The target is a Schlafen AlbA-2 domain-containing protein from Algoriphagus, or possibly one domain of it: MYSEKIIQEFVNKLIKEKEGKCLDFKQKITSKSKIAKTISALANTEGGYLVIGISDQKKIIGIDPDEEAFMIESANEEYCTPKASIYMEEVKFLDKVESENPVLIEKTILLVKIEKSILEKIYCKQPNGELKAFHRVNDKTLAY

The starting binder is a 112-residue nanobody: EVQLVESGGGLVQAGGSLRLSCVASGITGNSILMAWYRQPPGNERDWVATIFANLKFYADSVKGRFTVSRDNAKNTLYLQMNSLEPEDTATYYCWDFSNSIWGQGTLVTVSS

Co-folded model of the target and the binder:
Amino acid sequence: MYSEKIIQEFVNKLIKEKEGKCLDFKQKITSKSKIAKTISALANTEGGYLVIGISDQKKIIGIDPDEEAFMIESANEEYCTPKASIYMEEVKFLDKVESENPVLIEKTILLVKIEKSILEKIYCKQPNGELKAFHRVNDKTLAY
Amino acid sequence: EVQLVESGGGLVQAGGSLRLSCVASGITGNSILMAWYRQPPGNERDWVATIFANLKFYADSVKGRFTVSRDNAKNTLYLQMNSLEPEDTATYYCWDFSNSIWGQGTLVTVSS
């Protein structure tokens, strides 16, 4: 089976894509409340995807998929109401690390699919207890 | 249980077109990354195209002639094949990366 070659080509093309209304890159999830706003915005606009493990400079950093998935699930559970419909998939691949002695290092990224919410907006809990809904405008997450 | 069923194959003259379908059944809402592969007679399976969201990726040999697309409402993955060449003769399979499953394949034969 040629899945490793195909995964490598997919990742190589993915890092060349720009963020937009339906696609967002994150290096790592560091704030449940912040990522919940992104979840809300994607769900409230057209649905979309998060790719976790890729830096702003489009470098493949890699992540612990269980740790990042827990952060996404927790953000959805704790901050989104109603909860968004989310699916996740790990993608493991060999990344070439350029150096005096080039090596291949196994890295993992996490693909997160957030479905469009059709019946109602997804709101995020704010520090003051209020609920705000968010939407995507190009590559930005903005409150309504 | 997720199952994939390809259809739309057949015999076509060189220069012709075919549209393949891959209908998924079961829990398909979690299908994030899907692909088309093909297996020429007597050869191994080769990658053809991959779709992720609205991002589409193609093998060099089919770029510009084939288009992958997806209808989430029908749980269906499509491969539009134009300007077919005899070298495109193969059994075509769809692959769901999320569930690690293959379809049973649909045969495409392109005659000179």
């Amino acid at each position: 089976m040629y899945s490793e070659k195909i995964i490598q080509e997919f990742v190589n093309k993915l890092i060349k894509e720009k963020e937009g209304k339906c696609l967002d890159f994150k290096q790592k999830i560091t704030s449940k409340s912040k990522i919940a706003k992104t979840i809300s915005a994607l769900a409230n606009t057209e649905g979309g995807y998060l790719v976790i493990g890729i830096s702003d400079q489009k470098k493949i950093i890699g992540i612990d998929p269980d740790e990042e998935a827990f952060m996404i699930e927790s953000a959805n559970e704790e901050y989104c109401t109603p909860k968004a419909s989310i699916y996740m998939e790990e993608v493991k691949f060999l990344d070439k690390v350029e150096s005096e002695n080039p090596v291949l290092i196994e890295k993992t990224i996490l693909l997160v699919k957030i479905e469009k919410s059709i019946l109602e907006k997804i709101y995020c809990k704010q520090p003051n207890g209020e609920l705000k809904a968010f939407h995507r405008v190009n590559d930005k997450t903005l409150a309504y | 249980e997720v199952q994939l069923v390809e259809s739309g194959g057949g015999l076509v003259q060189a220069g012709g077109s075919l549209r393949l379908s891959c209908v998924a059944s079961g829990i398909t809402g979690n299908s994030i990354l899907m692909a088309w592969y093909r297996q020429p007679p007597g050869n191994e399976r080769d990658w053809v195209a991959t779709i992720f969201a609205n991002l589409k990726f193609y093998a060099d040999s089919v770029k510009g002639r084939f288009t992958v697309s997806r209808d989430n409402a029908k749980n269906t993955l499509y491969l539009q094949m134009n300007s077919l060449e005899p070298e495109d003769t193969a059994t075509y399979y769809c692959w769901d990366f999320s569930n690690s499953i293959w379809g049973q394949g649909t045969l495409v034969t392109v005659s000179s």

The site spans the target's N-terminal helix, including Ile6, Phe10 and Lys13, and neighboring strands carrying Tyr49, Tyr87 to Val91 and Leu111 to Lys113. Numbering is sequential along each chain and follows no antibody scheme. All structures and binding outcomes here are computed, and none has been measured. Each mutant is built on the best design so far, called the reference.

We begin with Asn30→Arg/Ile32→Tyr/Phe52→Ala. In CDR1, Asn30 touches target Tyr87, and Ile32 lies across the strands. In CDR2, Phe52 nestles among target Phe10, Leu14, Tyr49, Val51 and Leu111. The binder bearing these substitutions is predicted to stick far worse than the reference. No reliable pose emerges. Removing a ring from a hydrophobic cluster could be costly, but so could either larger CDR1 residue.

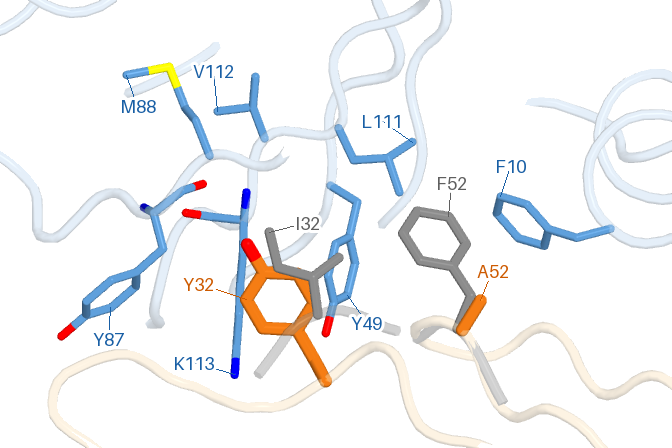
Ile32→Tyr/Phe52→Ala laid onto the reference pose near target Phe10, Tyr49 and Leu111, with old side chains gray, new ones orange and target residues blue. These views use one predicted model apiece and draw its polar contacts as dashes; the discussion ignores those that don't recur across predictions.

Gly29→Val/Phe52→Tyr changes the same ring, along with a CDR1 glycine whose backbone hydrogen-bonds to target Lys113. Against the reference, predicted binding comes out far worse, and the binder cannot be placed with confidence. Valine may restrict the loop, or the tyrosine hydroxyl may sit poorly among nonpolar neighbors.

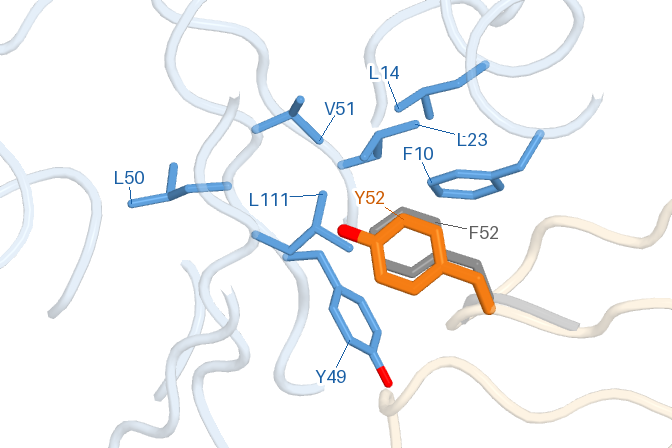
Phe52→Tyr laid onto the reference pose near target Phe10, Leu14, Tyr49 and Val51.

Leu33→His replaces a CDR1 side chain resting on target Phe10. This variant is expected to bind worse. Histidine still touches Phe10 and hydrogen-bonds to target Tyr49, but the pose shifts and binder residues 30 and 32 lose strand contacts. A polar ring probably suits this greasy spot poorly, even with a hydrogen-bond partner.

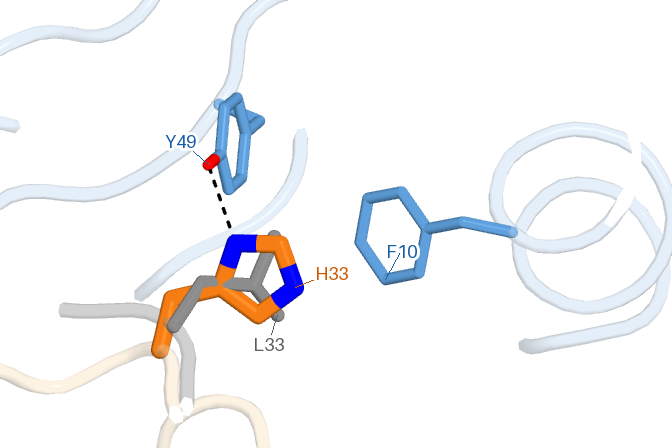
Leu33→His near target Phe10 and Tyr49, with the old binder laid onto the new pose.

In Asn30→Leu/Leu33→Tyr/Leu55→Val, the original residues touch target Tyr87, Phe10 and Glu17, respectively, the last from CDR2. The combination is a large predicted loss for binding and yields no dependable pose. A polar group at 33 is again a suspect, although the other substitutions could be responsible.

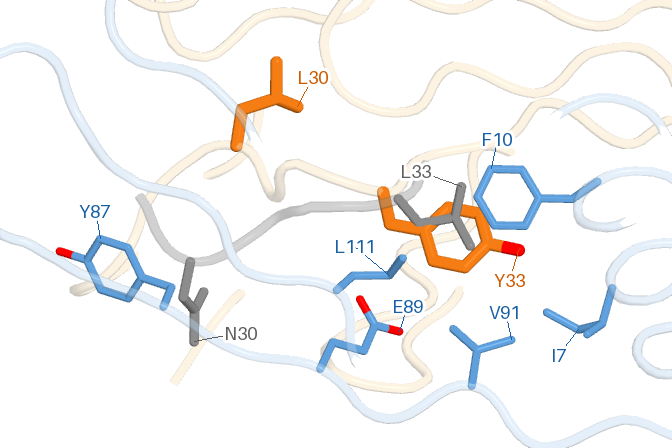
Asn30→Leu/Leu33→Tyr laid onto the reference pose near target Phe10, Tyr87 and Glu89.

Leu33→Met/Ser98→Leu alters the Phe10 contact and a CDR3 serine that hydrogen-bonds to target Glu89. Compared with the reference, its computed binding is judged far worse. With no trustworthy pose, there are no contacts to tell us which substitution matters.

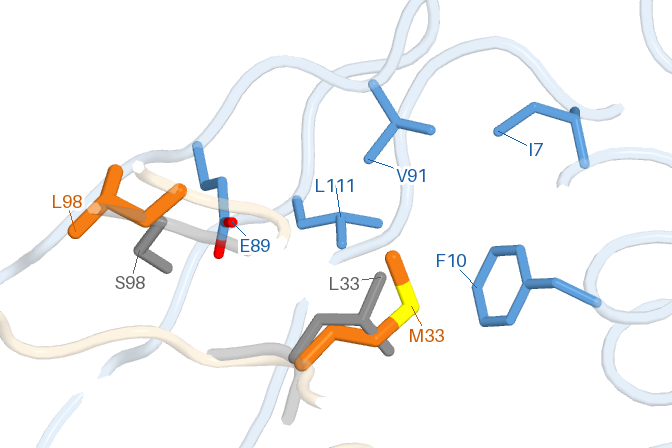
Leu33→Met/Ser98→Leu near target Phe10, Glu89 and Val91.

Phe57→Glu replaces a CDR2 ring lying against target Phe10 and Lys13. Here, predicted binding gets far worse, and the binder finds no convincing placement. Pairing with Lys13 might look attractive, but a carboxylate is probably hard to accommodate beside Phe10, with target Glu9 and Glu17 also nearby.

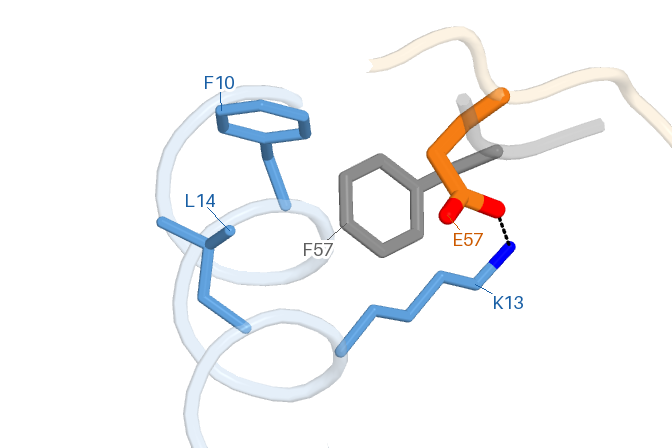
Phe57→Glu near target Phe10, Lys13 and Leu14.

Phe57→Ser/Phe97→Asn/Ser98→Pro changes that ring and two CDR3 residues: Phe97, which touches target Ile7 and Glu89, and Ser98, which bonds to Glu89. This mutant is predicted to stick as well as the reference, which stays in place. Ser57 keeps only the Lys13 contact, Pro98 rests on Glu89, and Asn97 hydrogen-bonds to Glu89 and the backbone of target Glu90. New bonds along the strand may offset the lost helix packing.

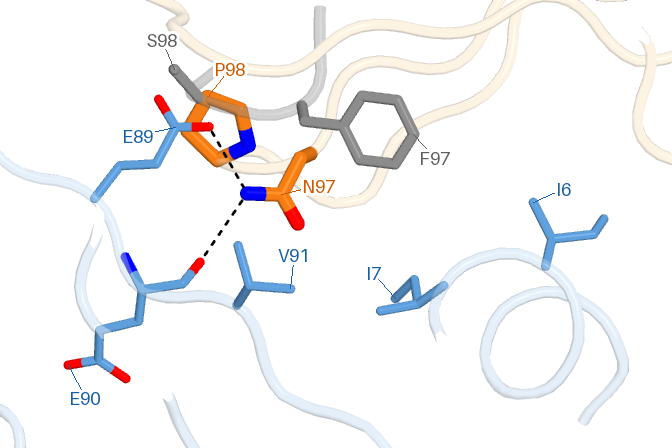
Phe57→Ser/Phe97→Asn/Ser98→Pro, with target Ile7, Glu89 and Glu90 drawn.

Ser98→Lys changes only the serine bonded to target Glu89. The modelled comparison comes out better, and this mutant becomes the reference. Lys98 keeps the backbone bond to Glu89, lies against that residue and hydrogen-bonds to the backbone of target Met88. Binder Ile32 also gains a backbone bond to Glu89. No salt bridge appears, so the benefit may come from seating both loops against the strand.

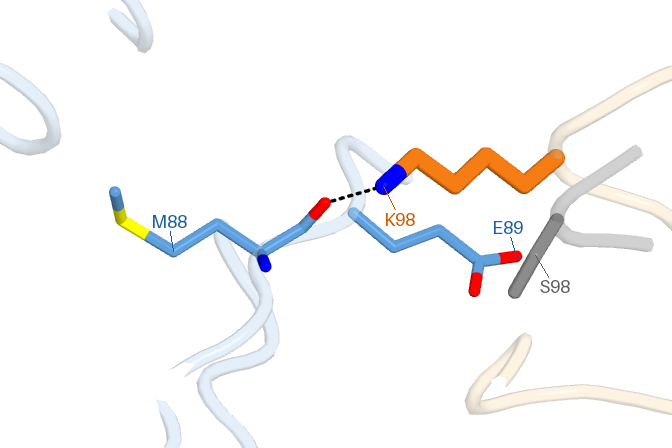
Ser98→Lys beside target Met88 and Glu89.

Ile32→Leu reshapes a side chain touching target Tyr49, Met88, Glu89 and Leu111 to Lys113. The variant is expected to bind about as well, so Ile32 stays. Leucine keeps the backbone bond but packs only against Glu89 and Lys113. The pose shifts, and new contacts from binder Ala53, Leu55 and Trp95 may compensate.

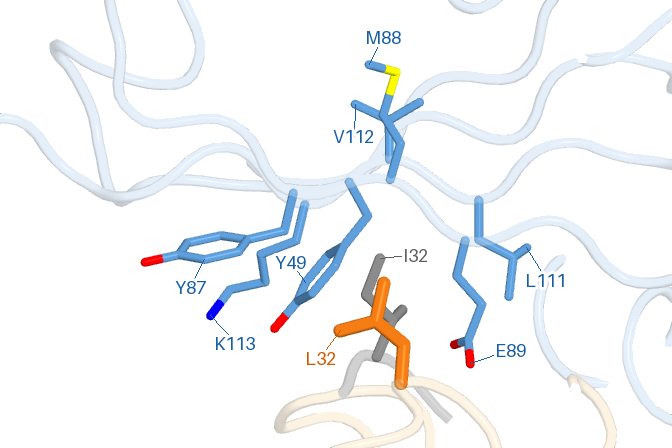
Ile32→Leu among target Tyr49, Glu89, Leu111 and Lys113.

In Phe57→Trp/Phe97→Asn, the old rings touch target Glu9, Phe10 and Lys13 from position 57, and Ile7 from position 97. The pair is a predicted gain for binding and is carried forward. Trp57 covers Phe10 and Lys13 and reaches Glu17, while Asn97 again bonds to Glu89 and the Glu90 backbone. Binder Trp95 and Trp102 gain helix contacts. Asparagine's amide plausibly suits the polar strand, though this mutant cannot separate the two substitutions.

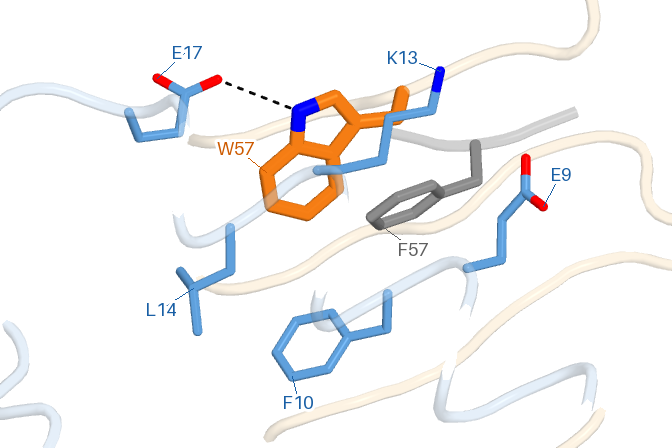
Phe57→Trp near target Phe10, Lys13 and Glu17.

Asn97→Phe/Lys98→Ser restores the original CDR3, replacing residues that both hydrogen-bond to target Glu89. Its computed binding is judged far worse than the reference's. Phe97 packs against target Ile6 and Ile7 without making asparagine's bonds, Ser98 still contacts Glu89, and binder Leu33 loses its backbone bond there. Trp57 is still present, so it seems unable to sustain the improvement without the CDR3 changes.

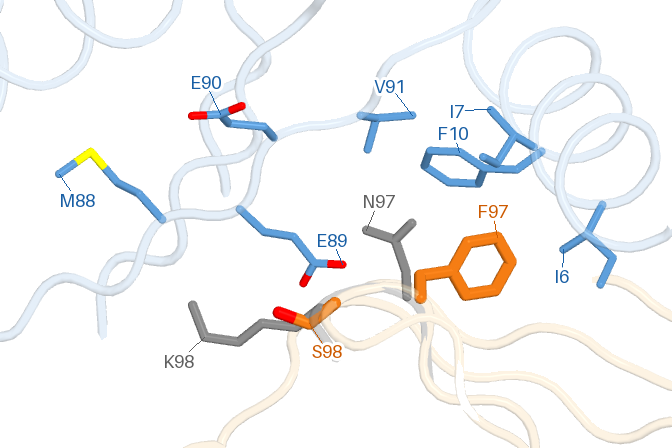
Asn97→Phe/Lys98→Ser near target Ile6, Ile7, Glu89 and Glu90.

Leu55→Ile/Ser100→Gly changes a residue touching target Glu17 and a CDR3 serine with no lasting target contact. Predicted binding stays about where it was, and neither substitution is kept. Ile55 still touches Glu17 and Gly100 remains uninvolved, which suggests tolerant positions at the rim.

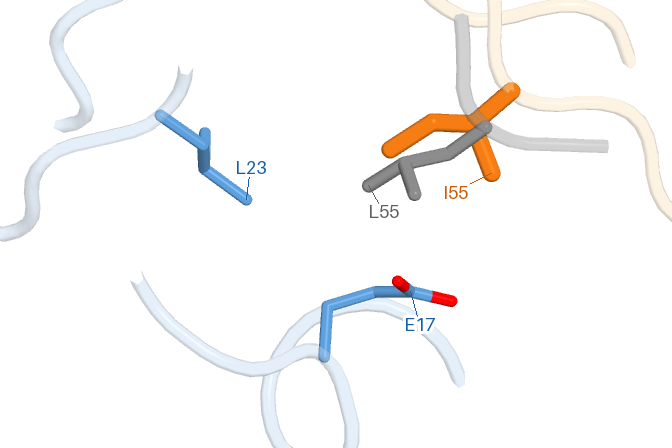
Leu55→Ile near target Glu17 and Leu23.

Lys98→Ala trims a residue that lies against target Glu89 and bonds to it through the backbone. This binder is predicted to stick as well as the reference, and Lys98 stays. Alanine retains the packing without the bond. With Asn97 present, lysine's length and charge appear dispensable, hinting that losing asparagine was the costlier part of restoring the original CDR3.

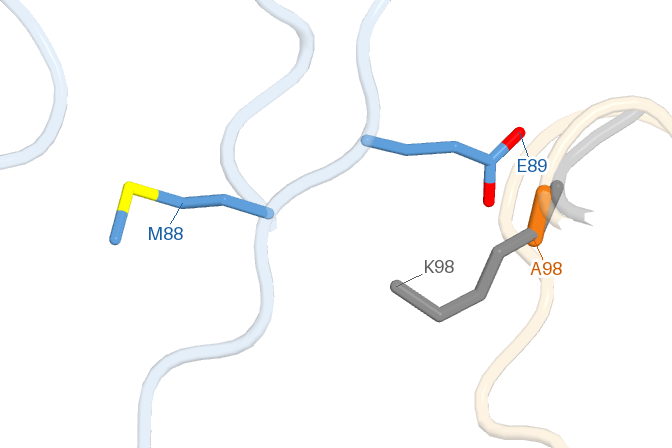
Lys98→Ala beside target Met88 and Glu89.

Leu33→Phe enlarges the residue that touches target Phe10 and makes a backbone bond to Glu89. Modelled binding comes out equivalent, so leucine remains. Phenylalanine preserves both interactions and reaches target Ile6. A ring evidently fits in this background, supporting the idea that histidine's trouble was its polarity.

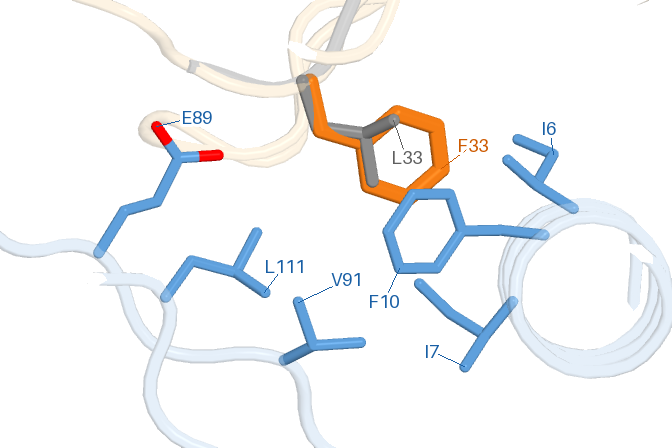
Leu33→Phe near target Ile6, Phe10 and Glu89.

Asn54→Asp/Trp57→Phe/Asn99→His changes the ring on target Phe10, Lys13 and Glu17, plus CDR2 and CDR3 asparagines that make no persistent contact. The variant is expected to bind better and becomes the reference. Asp54 forms a salt bridge with target Lys113 and a backbone bond to Tyr49. Phe57 keeps the ring's contacts and adds target Leu14, while His99 has no steady partner. Framework Glu44 also pairs with target Lys5. The new charge pairing is a plausible explanation, but no substitution is tested alone.

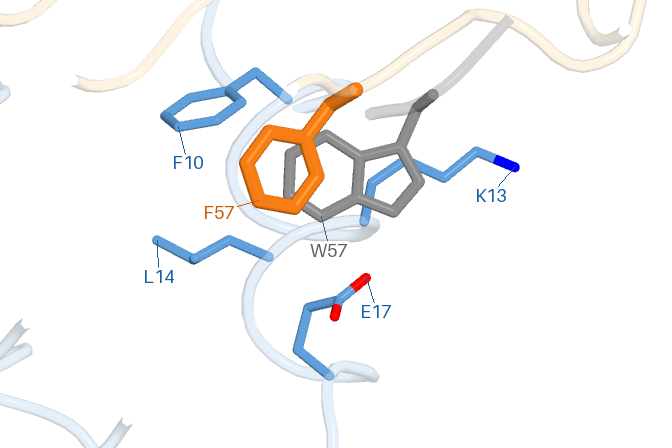
Trp57→Phe against target Phe10, Lys13, Leu14 and Glu17.

Thr28→Ile/Ile32→Leu changes a CDR1 threonine with no stable contact and the isoleucine now touching target Glu89 and Leu111. The pair is predicted to be binding-neutral and is not kept. Ile28 remains uninvolved. Leu32 holds the backbone bond to Glu89 and reaches target Tyr87, Met88 and Lys113, while binder Ser31 loses its bond to Glu89. Either aliphatic side chain seems to serve at 32.

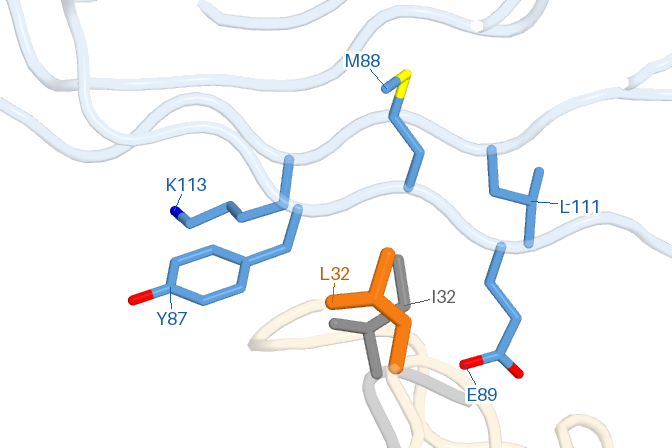
Ile32→Leu near target Tyr87, Met88, Glu89 and Lys113.

The best design carries Asn54→Asp/Phe97→Asn/Ser98→Lys/Asn99→His, with position 57 back at phenylalanine. It has a confidently modelled interface and is predicted to bind far better than the start.

Its sequence is: EVQLVESGGGLVQAGGSLRLSCVASGITGNSILMAWYRQPPGNERDWVATIFADLKFYADSVKGRFTVSRDNAKNTLYLQMNSLEPEDTATYYCWDNKHSIWGQGTLVTVSS

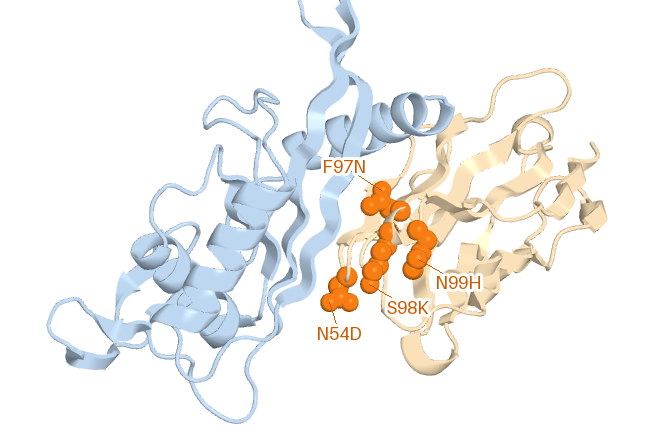
The final complex, with the target pale blue, the binder pale orange and side chains that differ from the start as orange spheres.

The predictions favor a binder that covers this target's hydrophobic patch and hydrogen-bonds to the strand beside it. For the patch around target Phe10, Tyr49 and Leu111, they favor leucine or phenylalanine at binder position 33 and an aromatic ring at 57. Phe52 is worth preserving, although it was only ever changed alongside other residues. Along target Glu89 and Glu90, they favor asparagine at 97 and isoleucine or leucine at 32, with its backbone bond intact. Lysine at 98 helps, though alanine does as well once Asn97 is present. Aspartate at 54, facing target Lys113, belongs to the best combination, while positions 28, 55 and 100 appear tolerant of the changes tried. The predictions argue against histidine at 33, glutamate at 57 and a return to the Phe97 and Ser98 pair.